Mutating a minibinder against MreC

The target is the rod shape-determining protein MreC from Muribaculaceae.

Target sequence: LTRYQFLIAHVINNSINHSHNYITIEKGRLDGVHPEMGVIDQNGIVGIVNVVGDHTARLISVLNPYLRLSCKVKGEDQVGSLVWDGRDPGEAILEELPKHAKFVKGDTIVTSGYSSVFPEGVPVGTILSGSRDREDNFYTLRIKLFTDFSTLSTVRVIRDKMKDELKTVEKELEIKNVN

Starting minibinder: MSEKERQQFIEDIKDLVEELLEAMEQDDLEEIELASADIKFVLRAFKRRVKRDRGEDPKEDLF

Modelled complex:
Amino acid sequence: LTRYQFLIAHVINNSINHSHNYITIEKGRLDGVHPEMGVIDQNGIVGIVNVVGDHTARLISVLNPYLRLSCKVKGEDQVGSLVWDGRDPGEAILEELPKHAKFVKGDTIVTSGYSSVFPEGVPVGTILSGSRDREDNFYTLRIKLFTDFSTLSTVRVIRDKMKDELKTVEKELEIKNVN
Amino acid sequence: MSEKERQQFIEDIKDLVEELLEAMEQDDLEEIELASADIKFVLRAFKRRVKRDRGEDPKEDLF
Repeated sequence: LTRYQFLIAHVINNSINHSHNYITIEKGRLDGVHPEMGVIDQNGIVGIVNVVGDHTARLISVLNPYLRLSCKVKGEDQVGSLVWDGRDPGEAILEELPKHAKFVKGDTIVTSGYSSVFPEGVPVGTILSGSRDREDNFYTLRIKLFTDFSTLSTVRVIRDKMKDELKTVEKELEIKNVN
Repeated sequence: MSEKERQQFIEDIKDLVEELLEAMEQDDLEEIELASADIKFVLRAFKRRVKRDRGEDPKEDLF
């Protein structure tokens, strides 16, 4: 009755002090891990699966400035882009939030469900402050992340059963075309 | 994009290409895979920035 399954994995390497941070976990292809799976811990978002070995996988951390995640204010529909600015491992920036979005300091930011990486509503953090870009109609918000990257030890890899079913159908179509 | 942003992308790619070339000299297939994946990831971010500058809505490029 559930679309999502969670695979528990131990973190075997984690960085927070580089310009681009990665996380290594002790689960891989033979455990059902595939690229572009979302990863969370008990507090919130962690990263996405990038490179997968037989028994290990490397994640792109939320603490990588090139990773942009689709997020929104909880209870609202407007989507922004969450990105780490390379500074505080406890904070991130929600950019490109349309100016008609409604929020107050302390509101919860969650994943939007817009992509197939994270379900809607995975906790991200709380709004610390906001500013308006003078030349466009977007807000930029500073976010206090729920996830404590300095103490990561156990994470959960999100398996989306619907996404897996679609990939199986596409693979079968490719096999038929080889005939 | 600003000149500073462009230069940051270029420097990151240069560093990754150096890593790739070193891995190739050592026949280190694991490091080749990692460097290749990192290059693709940085290029995805670069393409998103270019599309945004052109006024395109690159929401499909978000995770």

All structures and binding changes here are computed predictions of how well each variant fits the target, not measurements.

1. Problem: Do the binder mutations A37P, F41H and V42I strengthen its hold on the target? Solution: No, predicted binding gets much weaker. In the starting design's second helix, A37 grazes the target's N50, V51 and R58, F41 rests against I60, Y66 and L67, and V42 touches Y66. The variant cannot be placed reliably, so its contacts are unknown. Proline may disrupt the helix, and histidine may be too polar for this hydrophobic patch. The starting design stays.

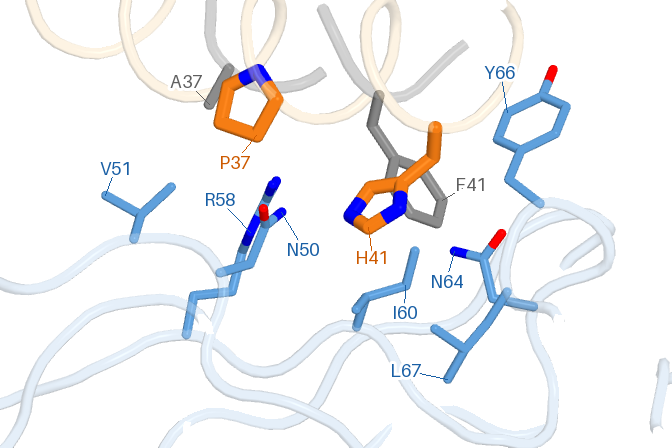
F41H and A37P near the target's N50, V51, I60 and Y66, with old side chains gray, new ones orange and target residues blue. In every panel, a dashed line is a polar contact in that particular model; the text goes by what most predictions agree on, which may be fewer bonds.

2. Problem: Classify the L34Y, F41L, R48Y variant as affinity-enhancing, affinity-reducing or neutral. Solution: Affinity-enhancing, by prediction. In the second helix, Y34 inherits leucine's contacts with the target's V51 and R58, while L41 keeps I60 and Y66 but lets go of L67. Y48 still lies against the target's R68, giving up a salt bridge to E96 but removing a clash of positive charges. That relief may help, although no mutation is tested alone. The binder's F63 also gains a backbone hydrogen bond to the target's S70. All three mutations carry forward.

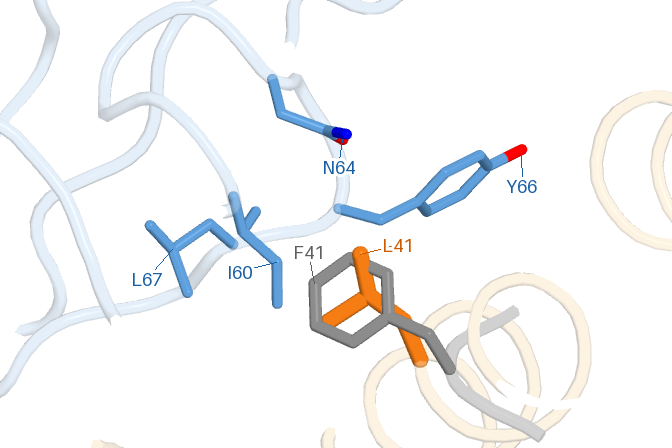
F41L beside the target's I60, N64, Y66 and L67.

3. Problem: Evaluate F9W, D12Y and K59T against the best design so far. Solution: The variant probably matches it in predicted binding. In the first helix, W9 touches the target's Y66 as phenylalanine does, and Y12 stays against Y66 while moving its hydrogen bond to H20, which it also touches. In the tail loop, T59 keeps lysine's contact with the target's Y114. F63 loses its bond to S70. These look like roughly even trades, and none is kept.

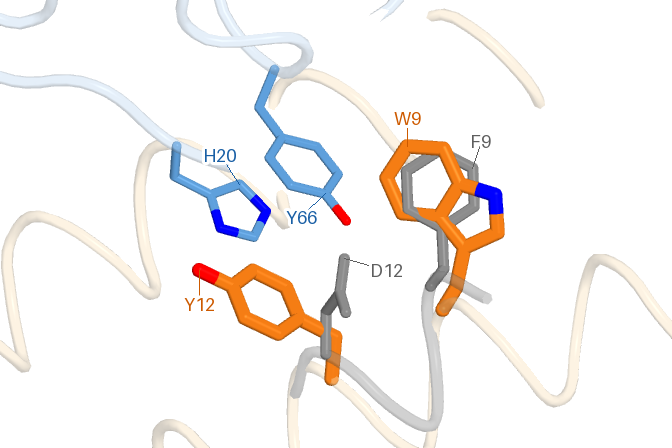
D12Y and F9W with the target's H20 and Y66.

4. Problem: Would the D12M, A45V, F63Q variant be preferred for engaging the target? Solution: No, the best design so far is predicted to bind far better. Its D12 and A45 touch the target's Y66, and its terminal F63 nestles among E36, I48, L67 and V117. The variant yields no trustworthy complex. Plausibly, methionine forfeits aspartate's hydrogen bond to Y66, valine crowds that ring, or glutamine suits the largely hydrophobic pocket poorly.

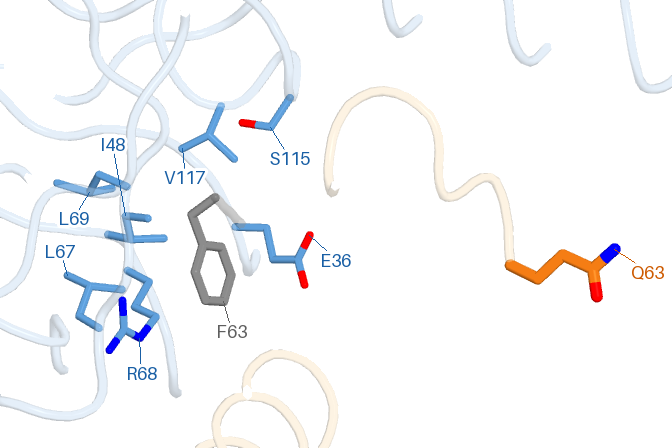
F63Q, laid onto the earlier design's pose, among the target's E36, I48, L67 and V117.

5. Problem: Do R52Q, K59N and L62D tighten the binder's grip? Solution: No, modelled binding gets weaker. Q52, in the second helix, reduces a salt bridge with the target's E96 to a hydrogen bond. In the tail, N59 leaves Y114 and only skims nearby residues, while D62 keeps leucine's neighbours R68, S70 and S81, adding L69 and a hydrogen bond to S81. The binder's Y48 gains a hydrogen bond to R68, but R44 loses its salt bridge to E36, and F63 its bond to S70. The new polar contacts apparently fail to repay the losses.

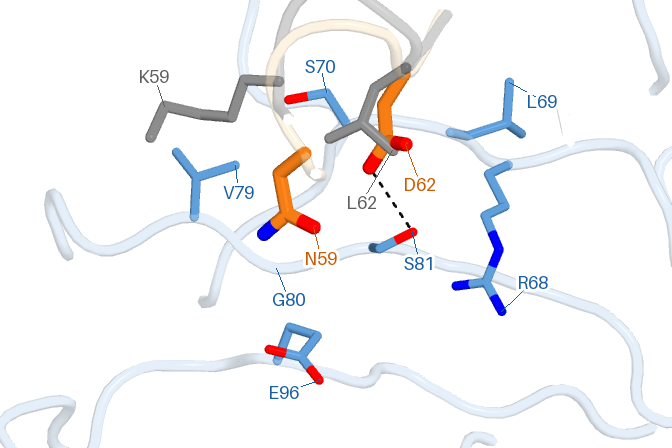
L62D and K59N near the target's R68, S70, S81 and E96.

6. Problem: Is the F9I, Y48L, L62A variant affinity-enhancing, affinity-reducing or neutral? Solution: Affinity-reducing, in the prediction. I9 and L48 preserve contact with the target's Y66 and R68 respectively, though without aromatic rings. A62 merely brushes S70 and S115, whereas leucine lies against R68, S70 and S81. The neighbouring F63 loses its contact with V117 and its bond to S70. Smaller side chains probably leave the tail less well seated.

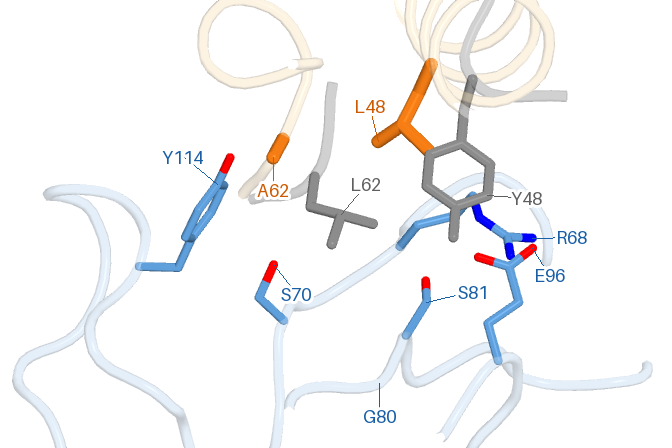
L62A and Y48L near the target's R68, S70, S81 and E96.

7. Problem: How do D38G, L41I and K59L compare with the best design so far? Solution: The variant is expected to underperform it by a wide margin. I41 still meets the target's I60 and Y66, and L59 still meets Y114. G38, however, has no lasting contact, whereas aspartate forms a hydrogen bond to the target's Y22 and a salt bridge to R58. Losing this polar anchor is the likeliest cause, and glycine may also loosen the second helix.

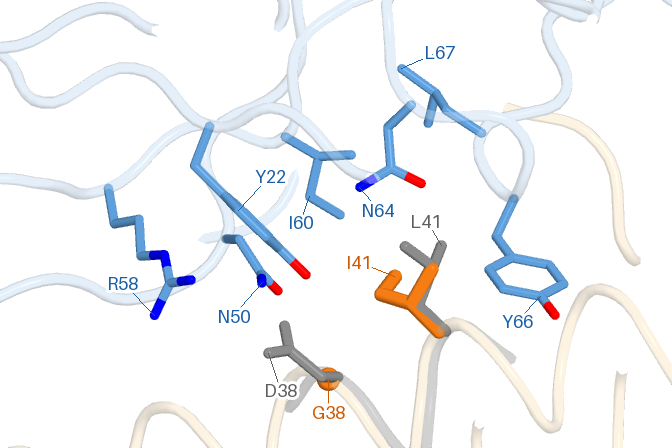
L41I and D38G with the target's Y22, R58, I60 and Y66.

8. Problem: Would F9Y, K59F and F63N make a preferable binder? Solution: No, the best design so far has much stronger predicted binding. Y9 stays on the target's Y66, and F59 adds V79 to the existing contact with Y114. N63 retains I48, L67 and backbone hydrogen bonds to R68 and S115, but loses E36, V117 and the bonds to S70. A small polar amide probably cannot replace the ring in this pocket.

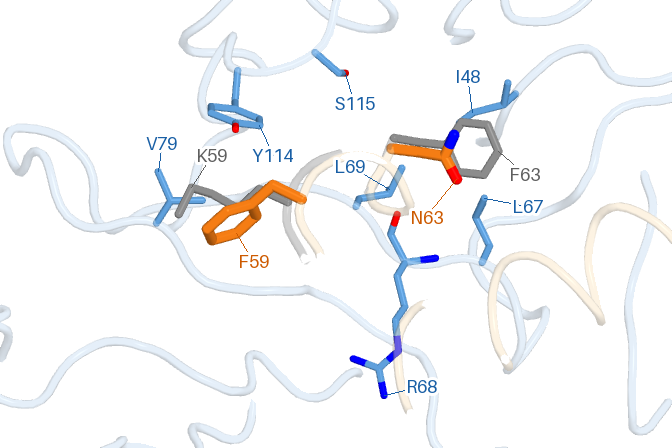
F63N and K59F near the target's I48, L67, V79 and Y114.

9. Problem: Do R44H, L62Y and F63E strengthen the hold on the target? Solution: No, computed binding falls sharply. None of the new residues keeps a consistent contact. The binder loses the salt bridge from position 44 to the target's E36, the fit of position 62 against R68, S70 and S81, and all the pocket contacts of position 63. The tail's end seems to let go, perhaps because tyrosine is too bulky or glutamate too costly to bury.

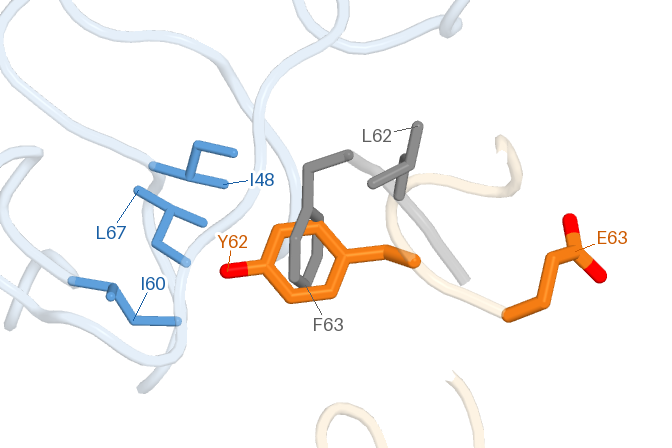
F63E and L62Y, with the old binder laid onto the new pose, and the target's I48, I60 and L67.

10. Problem: Classify the effect of Y34H, R52Y and F63T on affinity. Solution: Strongly affinity-reducing, as modelled. H34 keeps the target's V51 and R58 and adds a backbone hydrogen bond to R58. Y52 touches E96 and now F138, but cannot form arginine's salt bridge. T63 reaches I48, L67, L69 and V117, yet loses E36 and the bond to S115. Many contacts survive, so the drop may reflect a poorly filled pocket together with the missing charge pair.

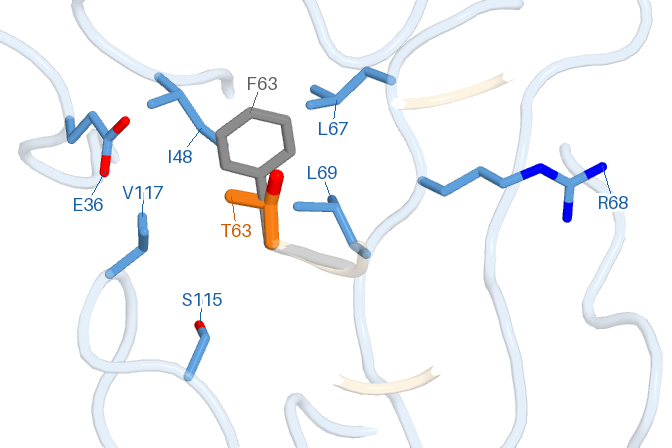
F63T among the target's I48, L67, L69 and V117.

11. Problem: Evaluate F9R, L41A and F63Y against the best design so far. Solution: The variant probably underperforms it greatly in predicted binding. The binder shifts: R9 leaves the target's Y66 for the like-charged R68, A41 only grazes I60, and Y63 finds no stable contact. The binder's D12 loses its hydrogen bond to Y66, A45 leaves Y66, and Y48 leaves R68. Its L16 now touches Y66 and D38 bonds to N50, but E5 approaches the like-charged E96. Stripping hydrophobic support from around Y66 may unseat the helices, and the pocket may not accept tyrosine's hydroxyl.

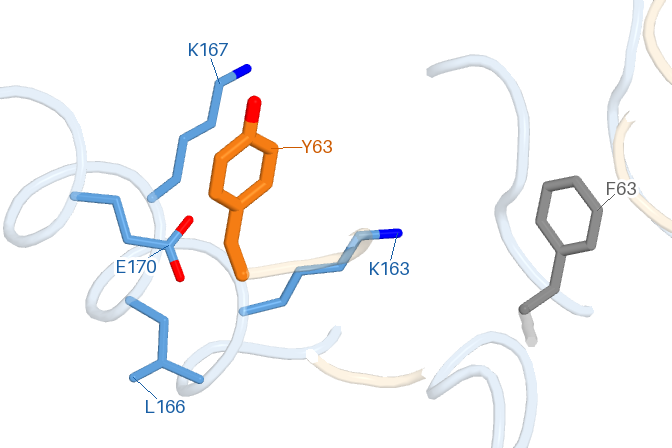
F63Y, with the old binder laid onto the new pose, and the target's K163, L166, K167 and E170.

12. Problem: Would the A37V, L41F, F63Q variant be preferred for engaging the target? Solution: No, the best design so far is predicted to bind much better. The second helix actually gains contacts: V37 settles against the target's N50 and V51, F41 adds N64 and L67, and D38 hydrogen-bonds to N50. Q63 keeps I48 and L67 but loses E36, V117 and the bonds to S70. Extra contact along the helix apparently does not make up for the poorer pocket fit.

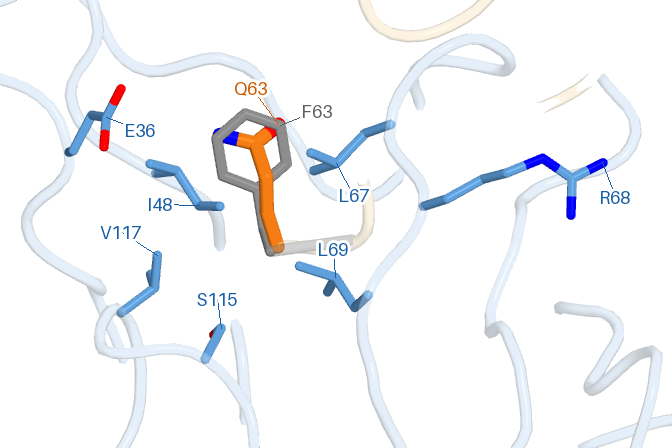
F63Q with the target's E36, I48, L67 and V117.

13. Problem: Do D38E, R44K and F63K strengthen binding? Solution: No, it is predicted to weaken greatly, and no dependable binding arrangement emerges. E38 and K44 preserve the charges that pair with the target's R58 and E36, though with altered reach and shape. K63 is the more drastic mutation, offering a positive charge to a mostly hydrophobic pocket. It is the main suspect, but there are no contacts to confirm this.

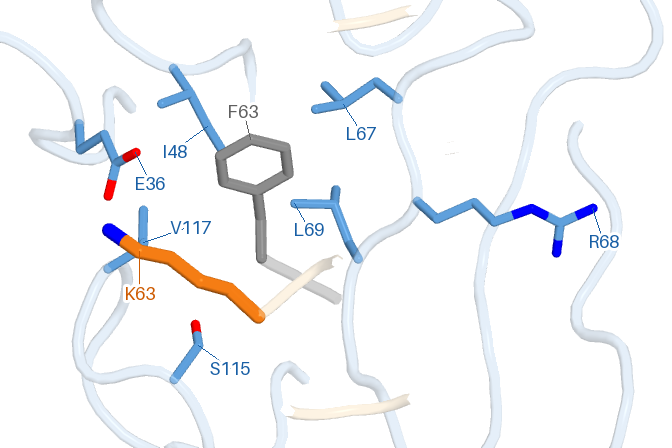
F63K, laid onto the earlier design's pose, near the target's E36, I48, L67 and V117.

14. Problem: Classify the Q8K, V42I, D61L variant as affinity-enhancing, affinity-reducing or neutral. Solution: Affinity-enhancing, by prediction. In the first helix, K8 only skims the target's Y66, as glutamine does. I42 rests on Y66 as valine does, and tail position 61 has no persistent contact before or after. The contacts do not explain the gain, though isoleucine might cover Y66 a little better. Its presence here suggests that V42I alone does not account for the first variant's result. All three mutations carry forward.

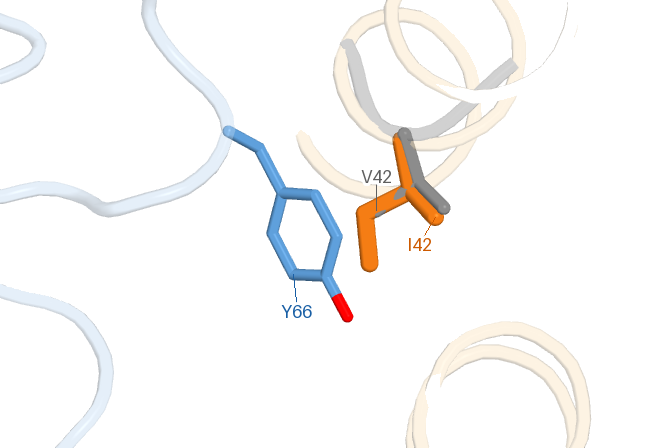
V42I beside the target's Y66.

15. Problem: How do R44K, R52K and F63D compare with the best design so far? Solution: The variant is expected to bind less well. K52 preserves the salt bridge to the target's E96, but K44 loses the one to E36. D63 keeps V117 and the backbone bond to R68, touches L69 and S115, and hydrogen-bonds to S70 and S115, while giving up E36, I48 and L67. These polar bonds may partly offset the lost ring and salt bridge.

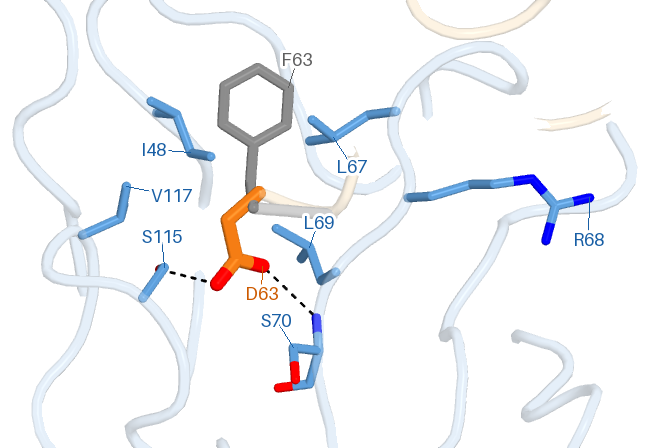
F63D near the target's R68, L69, S70, S115 and V117.

16. Problem: Would K8W, L62H and F63L give a preferable binder? Solution: No, the best design so far binds far better in the prediction. W8 remains at the fringe of the target's Y66. H62 keeps leucine's neighbours and adds L69 and a hydrogen bond to S81. L63 holds its backbone bonds and L67, but loses E36, I48 and V117. Being hydrophobic is apparently not enough at this position.

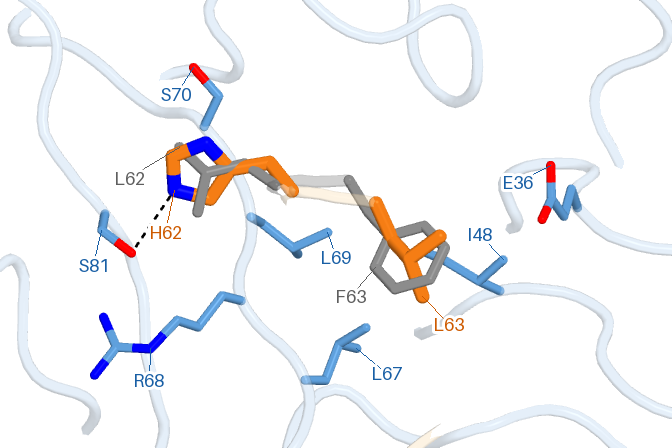
F63L and L62H with the target's I48, L67, S70 and S81.

17. Problem: Do D12E, I42Q and F63L strengthen the binder's hold? Solution: No, modelled binding gets much weaker. E12 keeps its hydrogen bond to the target's Y66 and adds one to H20. Q42 still touches Y66, though with a polar side chain. L63 this time retains I48, L67 and V117, losing only E36. The contacts change too little to explain so large a drop, but leucine may fill the pocket less fully than a flat ring.

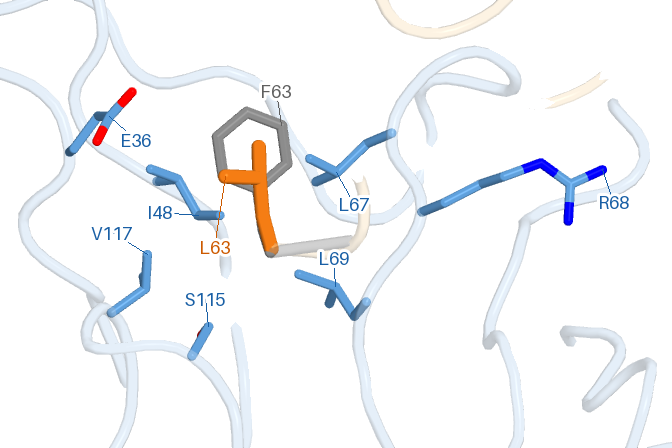
F63L among the target's E36, I48, L67 and V117.

The overall best design is variant 14, carrying Q8K, L34Y, F41L, V42I, R48Y and D61L. It is predicted to bind far better than the start, with a confidently modelled interface.

Final sequence: MSEKERQKFIEDIKDLVEELLEAMEQDDLEEIEYASADIKLILRAFKYRVKRDRGEDPKELLF

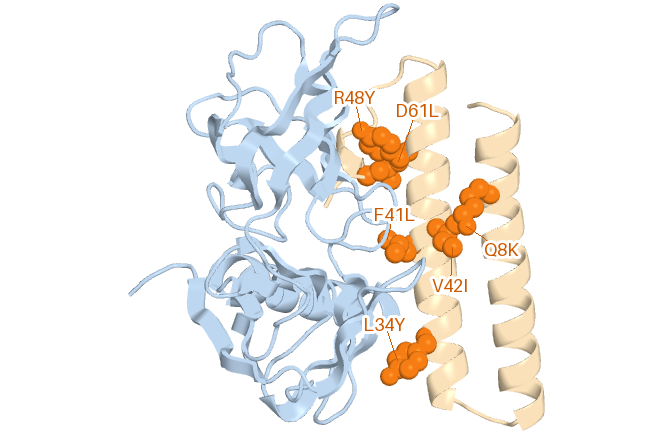
The whole final complex, with the target pale blue, the binder pale orange and side chains that differ from the start as orange spheres.

For this target, the predictions favor phenylalanine at binder position 63, set among the target's E36, I48, L67 and V117 with backbone bonds to R68 and S115. Every variant replacing it fares worse, even with leucine or tyrosine, although each carries other mutations too. Beside it, leucine suits position 62, against R68, S70 and S81.

They also favor surrounding the target's Y66 with the binder's hydrophobic F9, L41, I42 and A45, plus a hydrogen bond from D12. Tyrosines suit position 34, against the target's V51 and R58, and position 48, against R68 and E96, though these arrive together with L41. Charge pairs complete the interface: the binder's D38, R44 and R52 meet the target's R58, E36 and E96 respectively.

The predictions argue against proline or glycine in the second helix, alanine at binder positions 41 and 62, and trading salt bridges or hydrophobic fit for extra hydrogen bonds. Positive charge near the target's R68 also looks unhelpful, although the final design still has R49 there.